Mutations in a minibinder against a gammaproteobacterial YdhG-like domain-containing protein

The binder covered a surface of the YdhG-like target formed by strands and their adjoining loops. Isoleucines and tyrosines lay at its centre, with arginines, an aspartate and glycine-rich loops around them.

Target sequence: MVQLKTQENDASVLEFLNTVANKTRQKDSLVVTELMAKASLERAKMWGGSIIGFGKHHYKYADGRDANICKIGFSPRANSLVFYLGNFEHRQALLNRLGKHRVSGSNGVGCLYINKLDDIDLPVLEEIFNNAFHHSKH

Starting binder, 79 residues: SEEEEELLSRVAEYIREGSEREEDEDDVDAMHEALEDIREASGGTDPAELLELIEKAAIKHELEGDNVFQLVWLIIFFQ

Computed backbone of the complex, before any changes:
């Protein structure tokens, strides 16, 4: 297993979330944590310093060594929540129903950004988490 | 080799550039740009080779784990 800073670790998710200065971001992060846990049936784990991830996706380096990354996750940032969801069934249709958001990258295929949960339809976001975890196109 | 060492240094530079931005800039967009630069510098598009290159650079140059995570994520899920 690669022992890089990109691996899951034993640091407390709740202790990390308590460090989030913006109170709306902190509250929203607790909601996201619960919804992702519900969708995945996995425990929340820290990945690196600021990423909360659920499940594991296995991959290999060119030399054949094995490594892991979370299947889905998110990170509270200064002005937004960043979601690690990848590509999944019905992605664009769900995003069209979600509410105010942004997608990273130049072609609309990238990570999802939401400023606050009040900007979006929470049931739609929960369906997005379900599809990202269970119906990934990867 | 001297060529590999130079490449690892260039990769580290691209990754650090994104992590040291002080403006209210989207760091995932910075990592999309870094990944394009890394592909161009390495001449490769094979995901397994890119992952290994980034891992070597991250170890050698002690790169920030969250930026490395974002690059790995983009390679695996958004190639």
């Amino acid at each position: 297993m690669v022992q890089l800073k990109t691996q899951e670790n034993d640091a407390s998710v709740l202790e990390f979330l308590n460090t989030v200065a913006n109170k709306t971001r902190q509250k929203d992060s607790l909601v996201v944590t619960e919804l992702m846990a519900k969708a995945s049936l996995e425990r929340a784990k820290m990945w690196g310093g600021s990423i909360i991830g659920f499940g594991k996706h296995h991959y290999k380096y060119a030399d054949g060594r094995d490594a892991n990354i979370c299947k889905i996750g998110f990170s509270p940032r200064a002005n937004s929540l960043v979601f690690y969801l990848g590509n999944f069934e019905h992605r664009q249709a769900l995003l069209n129903r979600l509410g105010k958001h942004r997608v990273s990258g130049s072609n609309g295929v990238g990570c999802l950004y939401i400023n606050k949960l009040d900007d979006i339809d929470l049931p739609v976001l929960e369906e997005i988490f379900n599809n990202a975890f269970h119906h990934s196109k990867h | 080799s001297e060529e590999e060492e130079e490449l690892l240094s260039r990769v580290a530079e691209y990754i650090r550039e994104g992590s040291e931005r002080e403006e209210d800039e989207d760091d995932v967009d910075a990592m999309h740009e870094a990944l394009e630069d890394i592909r161009e510098a390495s001449g490769g598009t094979d995901p397994a080779e890119l992952l290994e290159l980034i891992e070597k650079a991250a170890i050698k140059h002690e790169l920030e784990g969250d930026n490395v995570f974002q690059l790995v994520w983009l390679i695996i899920f958004f190639q």

Binder helix 4 lay across target Y59, I69 and Y84, helix 3 met the stretch around target Y61, and the loop before helix 2 reached target R102 and Y113. All structures and binding effects described here were computed rather than measured. Each variant was made from the baseline, the best binder up to that point, and compared with it.

1. V72M, in helix 4, was predicted to impair binding severely. Valine had rested against target Y59 and I69; methionine kept both and reached T6, but the binder's distant salt bridges to target R77 and R102 disappeared. The longer side chain may have disturbed how the binder sat.

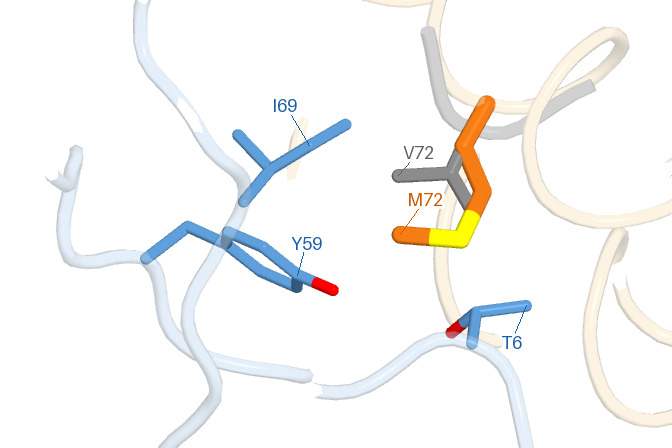
V72M beside target T6, Y59 and I69, with the old side chain in gray, the new one in orange and target residues in blue. In every panel, a dashed line is a polar contact in that particular model; a bond that most other predictions lack is treated as absent in the text.

2. E22L, in helix 1, gave stronger predicted binding and was carried forward. Glutamate had made no lasting target contact, whereas leucine lay against target Y113, plausibly covering part of its ring with nonpolar surface. Binder E55 and Q70 also gained hydrogen bonds to target Y61 and Y113, respectively, although the salt bridge to target R77 was lost.

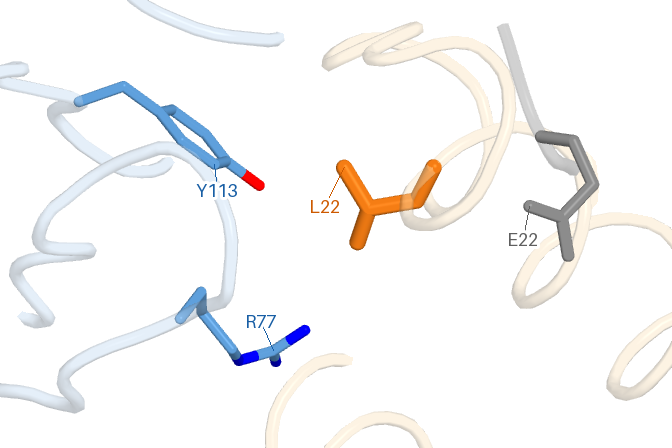
E22L with target R77 and Y113, the old binder superposed on the new pose.

3. With D66Q and F69S together, predicted binding was much weaker. In helix 4, D66 had hydrogen-bonded to target S50, and F69 had nestled among target T6, I51, I69, C70 and Y84. Glutamine found no stable partner, serine offered only a hydrogen bond to target T6, and the binder shifted. Either loss could have been responsible.

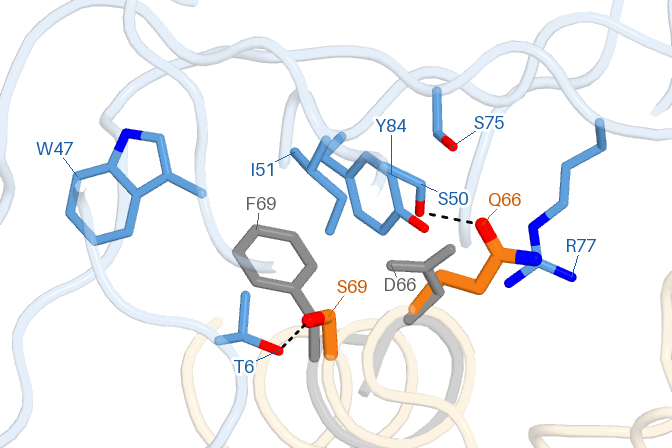
D66Q and F69S near target residues including T6, S50, I51 and Y84.

4. The pair I59V and F69L was predicted to impair binding. Valine scarcely reached target V2, which isoleucine had touched, while leucine retained target T6, I51 and I69 but lost C70 and Y84. Poorer filling of the hydrophobic site was a possible cause, though neither mutation was tested alone.

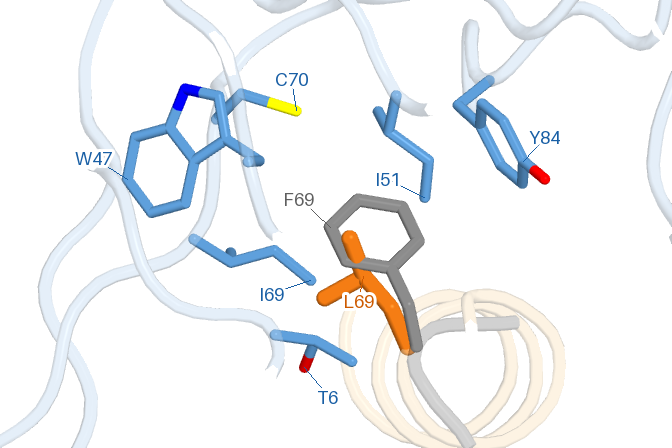
F69L among target T6, W47, I51, I69, C70 and Y84.

5. Combining E52L and W73F was predicted to improve binding, and both joined the baseline. In helix 3, leucine stayed against target Y61, A62 and D63, giving up glutamate's hydrogen bonds to the backbone but removing a negative charge beside D63. In helix 4, phenylalanine kept tryptophan's contacts with target I69, Y84 and L85 and added G86. Reduced repulsion, a better ring fit or both may have helped.

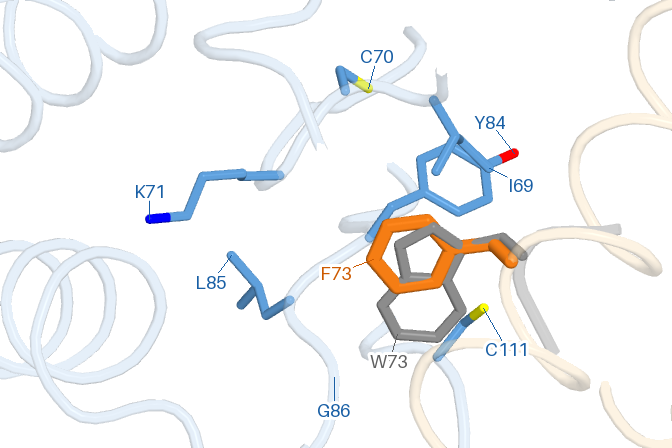
W73F with target residues including I69, Y84, L85 and G86.

6. E64D left predicted binding about the same and was not kept. Neither acid made lasting contact with the target from this position in the loop before helix 4, so side-chain length probably mattered little.

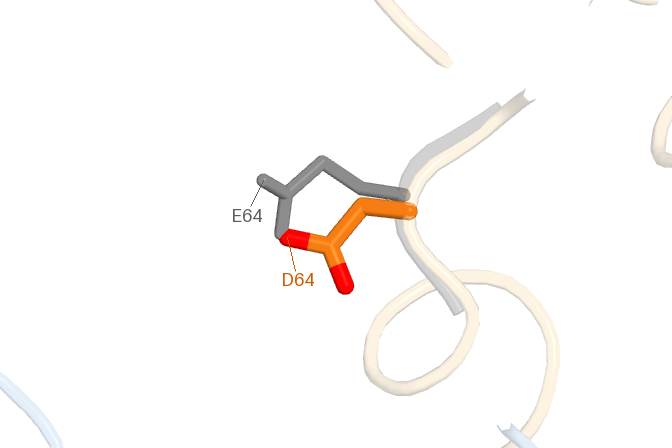
E64D, with no target residue near enough to be drawn.

7. N67Y, in helix 4, made little difference to predicted binding, and the baseline stood. Asparagine's hydrogen bond to target R77 gave way to tyrosine lying against the same arginine, perhaps an even exchange.

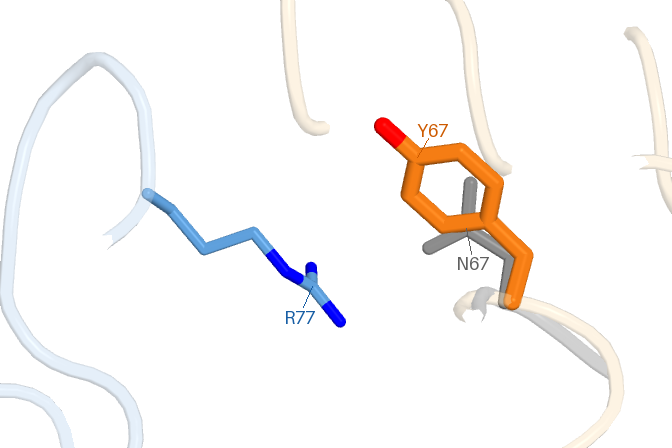
N67Y beside target R77.

8. Predicted binding was weaker with D26F. From the loop before helix 2, aspartate had touched target N79 and formed a salt bridge with R102. Phenylalanine only grazed target Y113, which lost its contacts with binder L22 and Q70. An acid appeared to suit this basic edge better than a bulky ring.

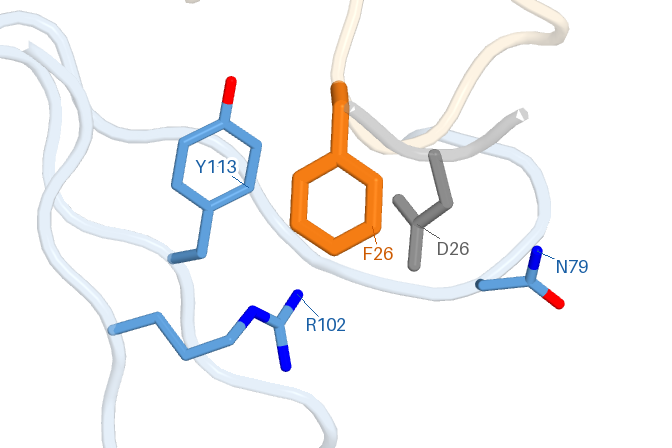
D26F with target N79, R102 and Y113.

9. F77A, at the end of helix 4, had no clear effect on predicted binding and was not retained. The ring had touched target H57, I69 and H138, whereas alanine reached only H138. Binder I76 picked up the contact with target H57, possibly compensating.

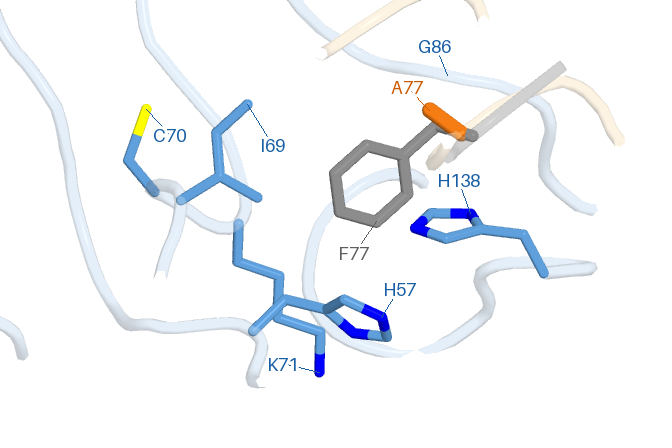
F77A near target residues including H57, I69 and H138.

10. F78A was predicted to bind about as well as the baseline, which stayed in place. In the binder's terminal loop, phenylalanine had covered target G86, N87, V109 and G110. Alanine kept target V109 and hydrogen-bonded through its backbone to N107, suggesting that the ring was dispensable.

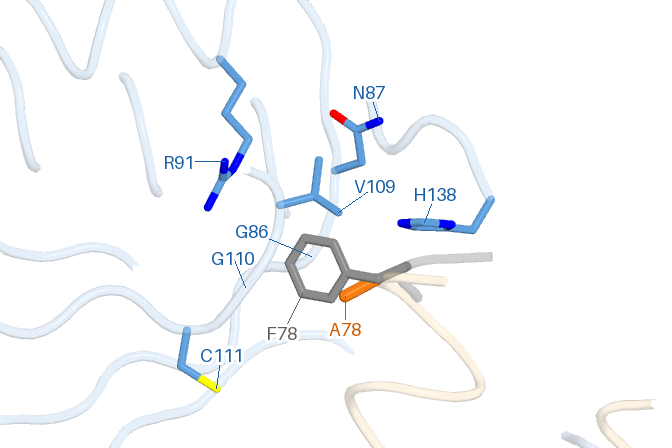
F78A near target residues including G86, N87, V109 and G110.

11. Predicted binding was essentially unchanged by F77M, which was not adopted. Methionine preserved the contacts with target H57 and H138, lost I69 and formed a backbone-to-backbone hydrogen bond with N87. Together with F77A, this indicated a tolerant position.

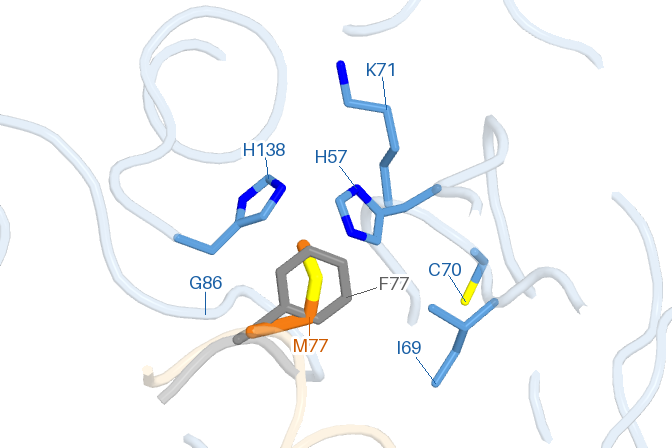
F77M with target residues including H57, I69 and H138.

12. I76Q, in helix 4, was predicted neither to improve nor to impair binding appreciably, so isoleucine remained. Glutamine stayed against target Y59 and hydrogen-bonded to H57, which may have offset the lost contacts with target I69 and H138.

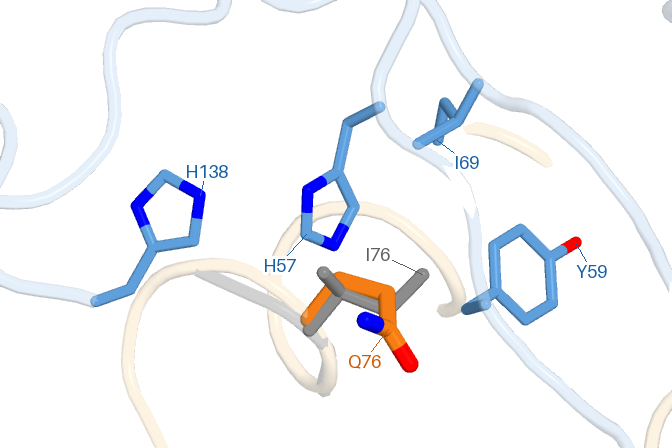
I76Q among target H57, Y59, I69 and H138.

13. L52D made predicted binding far weaker. Leucine had spanned target Y61, A62 and D63, but aspartate touched only A62. The short acid probably both uncovered the tyrosine ring and restored an unfavorable charge near target D63. The original glutamate had carried the same charge but was long enough to reach that ring.

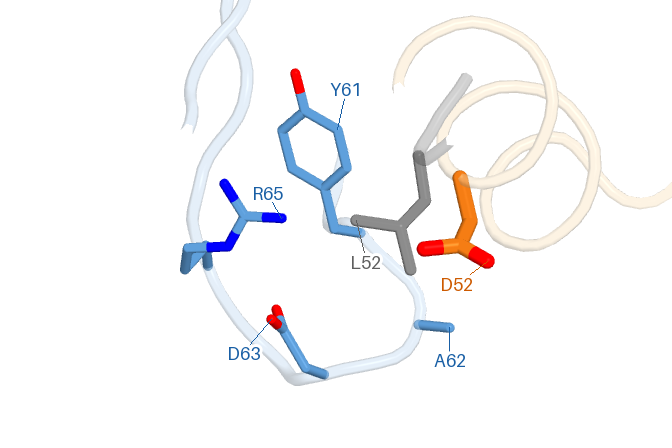
L52D beside target Y61, A62, D63 and R65.

14. A48Y with F69M was predicted to impair binding. In helix 3, tyrosine kept alanine's contact and backbone hydrogen bond with target A62. Methionine retained target I51 and I69 but exchanged C70 and Y84 for T6 and W47. The resemblance to variant 4 pointed toward the missing F69 ring, although a cost from A48Y could not be excluded.

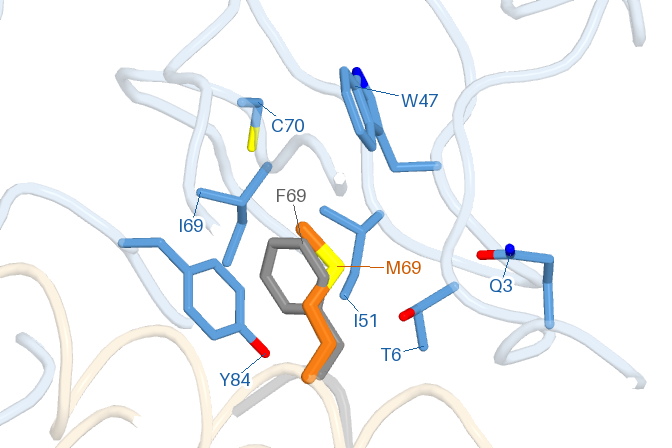
F69M among target residues including T6, W47, I51, I69, C70 and Y84.

15. The double mutation F73I and F77N greatly weakened predicted binding. Isoleucine still touched target I69 and Y84 but no longer L85 or G86, and asparagine left target H57, I69 and H138 for G86. Since position 77 had tolerated alanine and methionine, the lost ring at 73 was the likelier cause, though neither mutation was isolated.

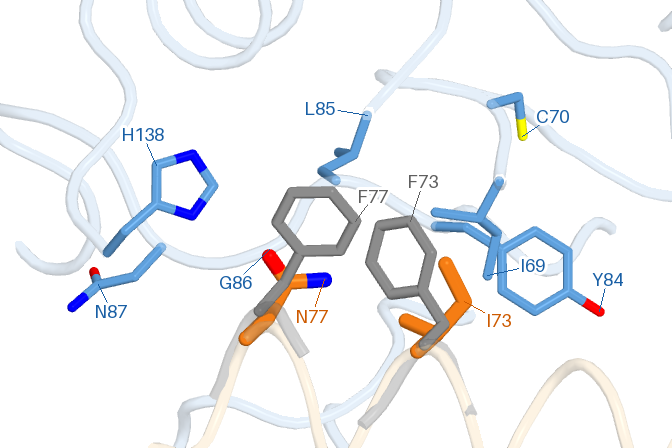
F73I and F77N with target residues including I69, Y84, L85, G86 and H138.

16. F73Y was predicted to improve binding and entered the baseline. Like phenylalanine, tyrosine sat against target I69, Y84 and L85. It also touched target K71 and made hydrogen bonds to the backbone of K71, Y84, L85 and G86. The added hydroxyl probably satisfied main-chain polar groups bordering this hydrophobic site, though not necessarily all at once.

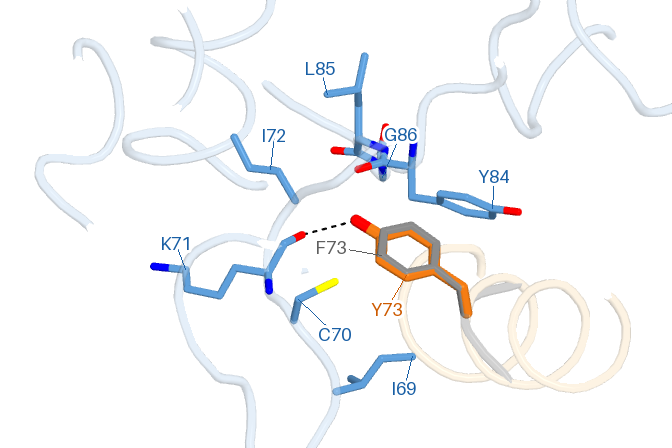
F73Y among target residues including I69, K71, Y84, L85 and G86.

17. With E23D and F78Y, predicted binding was weaker. In helix 1, glutamate had only brushed target R77, while aspartate's backbone hydrogen-bonded to target N79. Tyrosine kept the old ring's contacts and added hydrogen bonds to the backbone of target G86 and G110. These local gains did not explain the result; the cost may have lain elsewhere, as binder L22, D26 and N67 lost contacts with target Y113, R102 and R77, respectively.

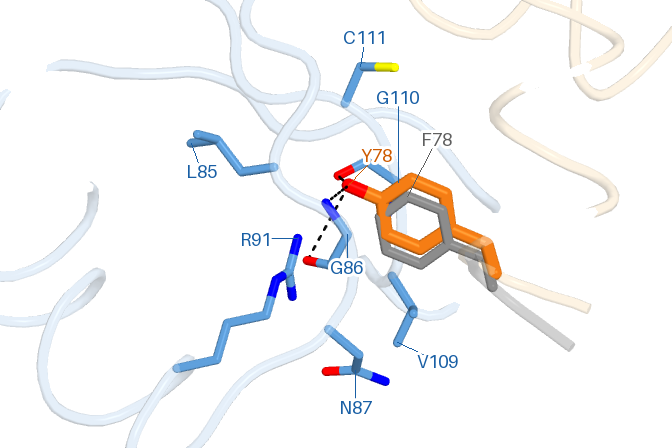
F78Y near target residues including G86, V109 and G110.

The best design was variant 16, which carried E22L, E52L and W73Y relative to the starting binder. Its predicted binding was much stronger than at the start, and its interface was modelled with confidence.

Final binder: SEEEEELLSRVAEYIREGSERLEDEDDVDAMHEALEDIREASGGTDPAELLLLIEKAAIKHELEGDNVFQLVYLIIFFQ

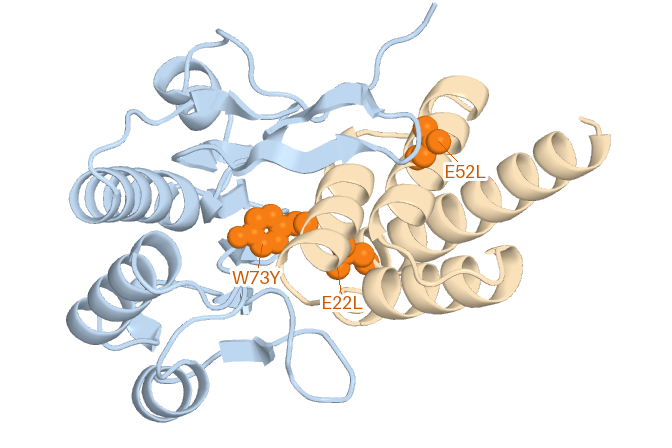
The final complex, with the target in pale blue, the binder in pale orange and side chains that differ from the start as orange spheres.

The predictions favored an interface carried by binder helix 4, with aromatic residues against target I69 and Y84. Tyrosine suited position 73, combining a ring with hydrogen bonds to the target backbone. Phenylalanine appeared preferable at 69, although it was only ever replaced alongside another mutation, and compact valine was favored over methionine at 72. Around this core, the models preferred leucine at 22 against target Y113, leucine at 52 against target Y61, and aspartate at 26 opposite target R102. Binder D66, hydrogen-bonded to target S50, may also be worth preserving.

Binder positions 64, 67, 76, 77 and 78 tolerated the single mutations tried, without benefit. The predictions argued against a short acid near target D63, a bulky hydrophobe in place of the salt bridge to target R102, a longer side chain at binder position 72 and, less certainly, removal of the ring at 69 or 73.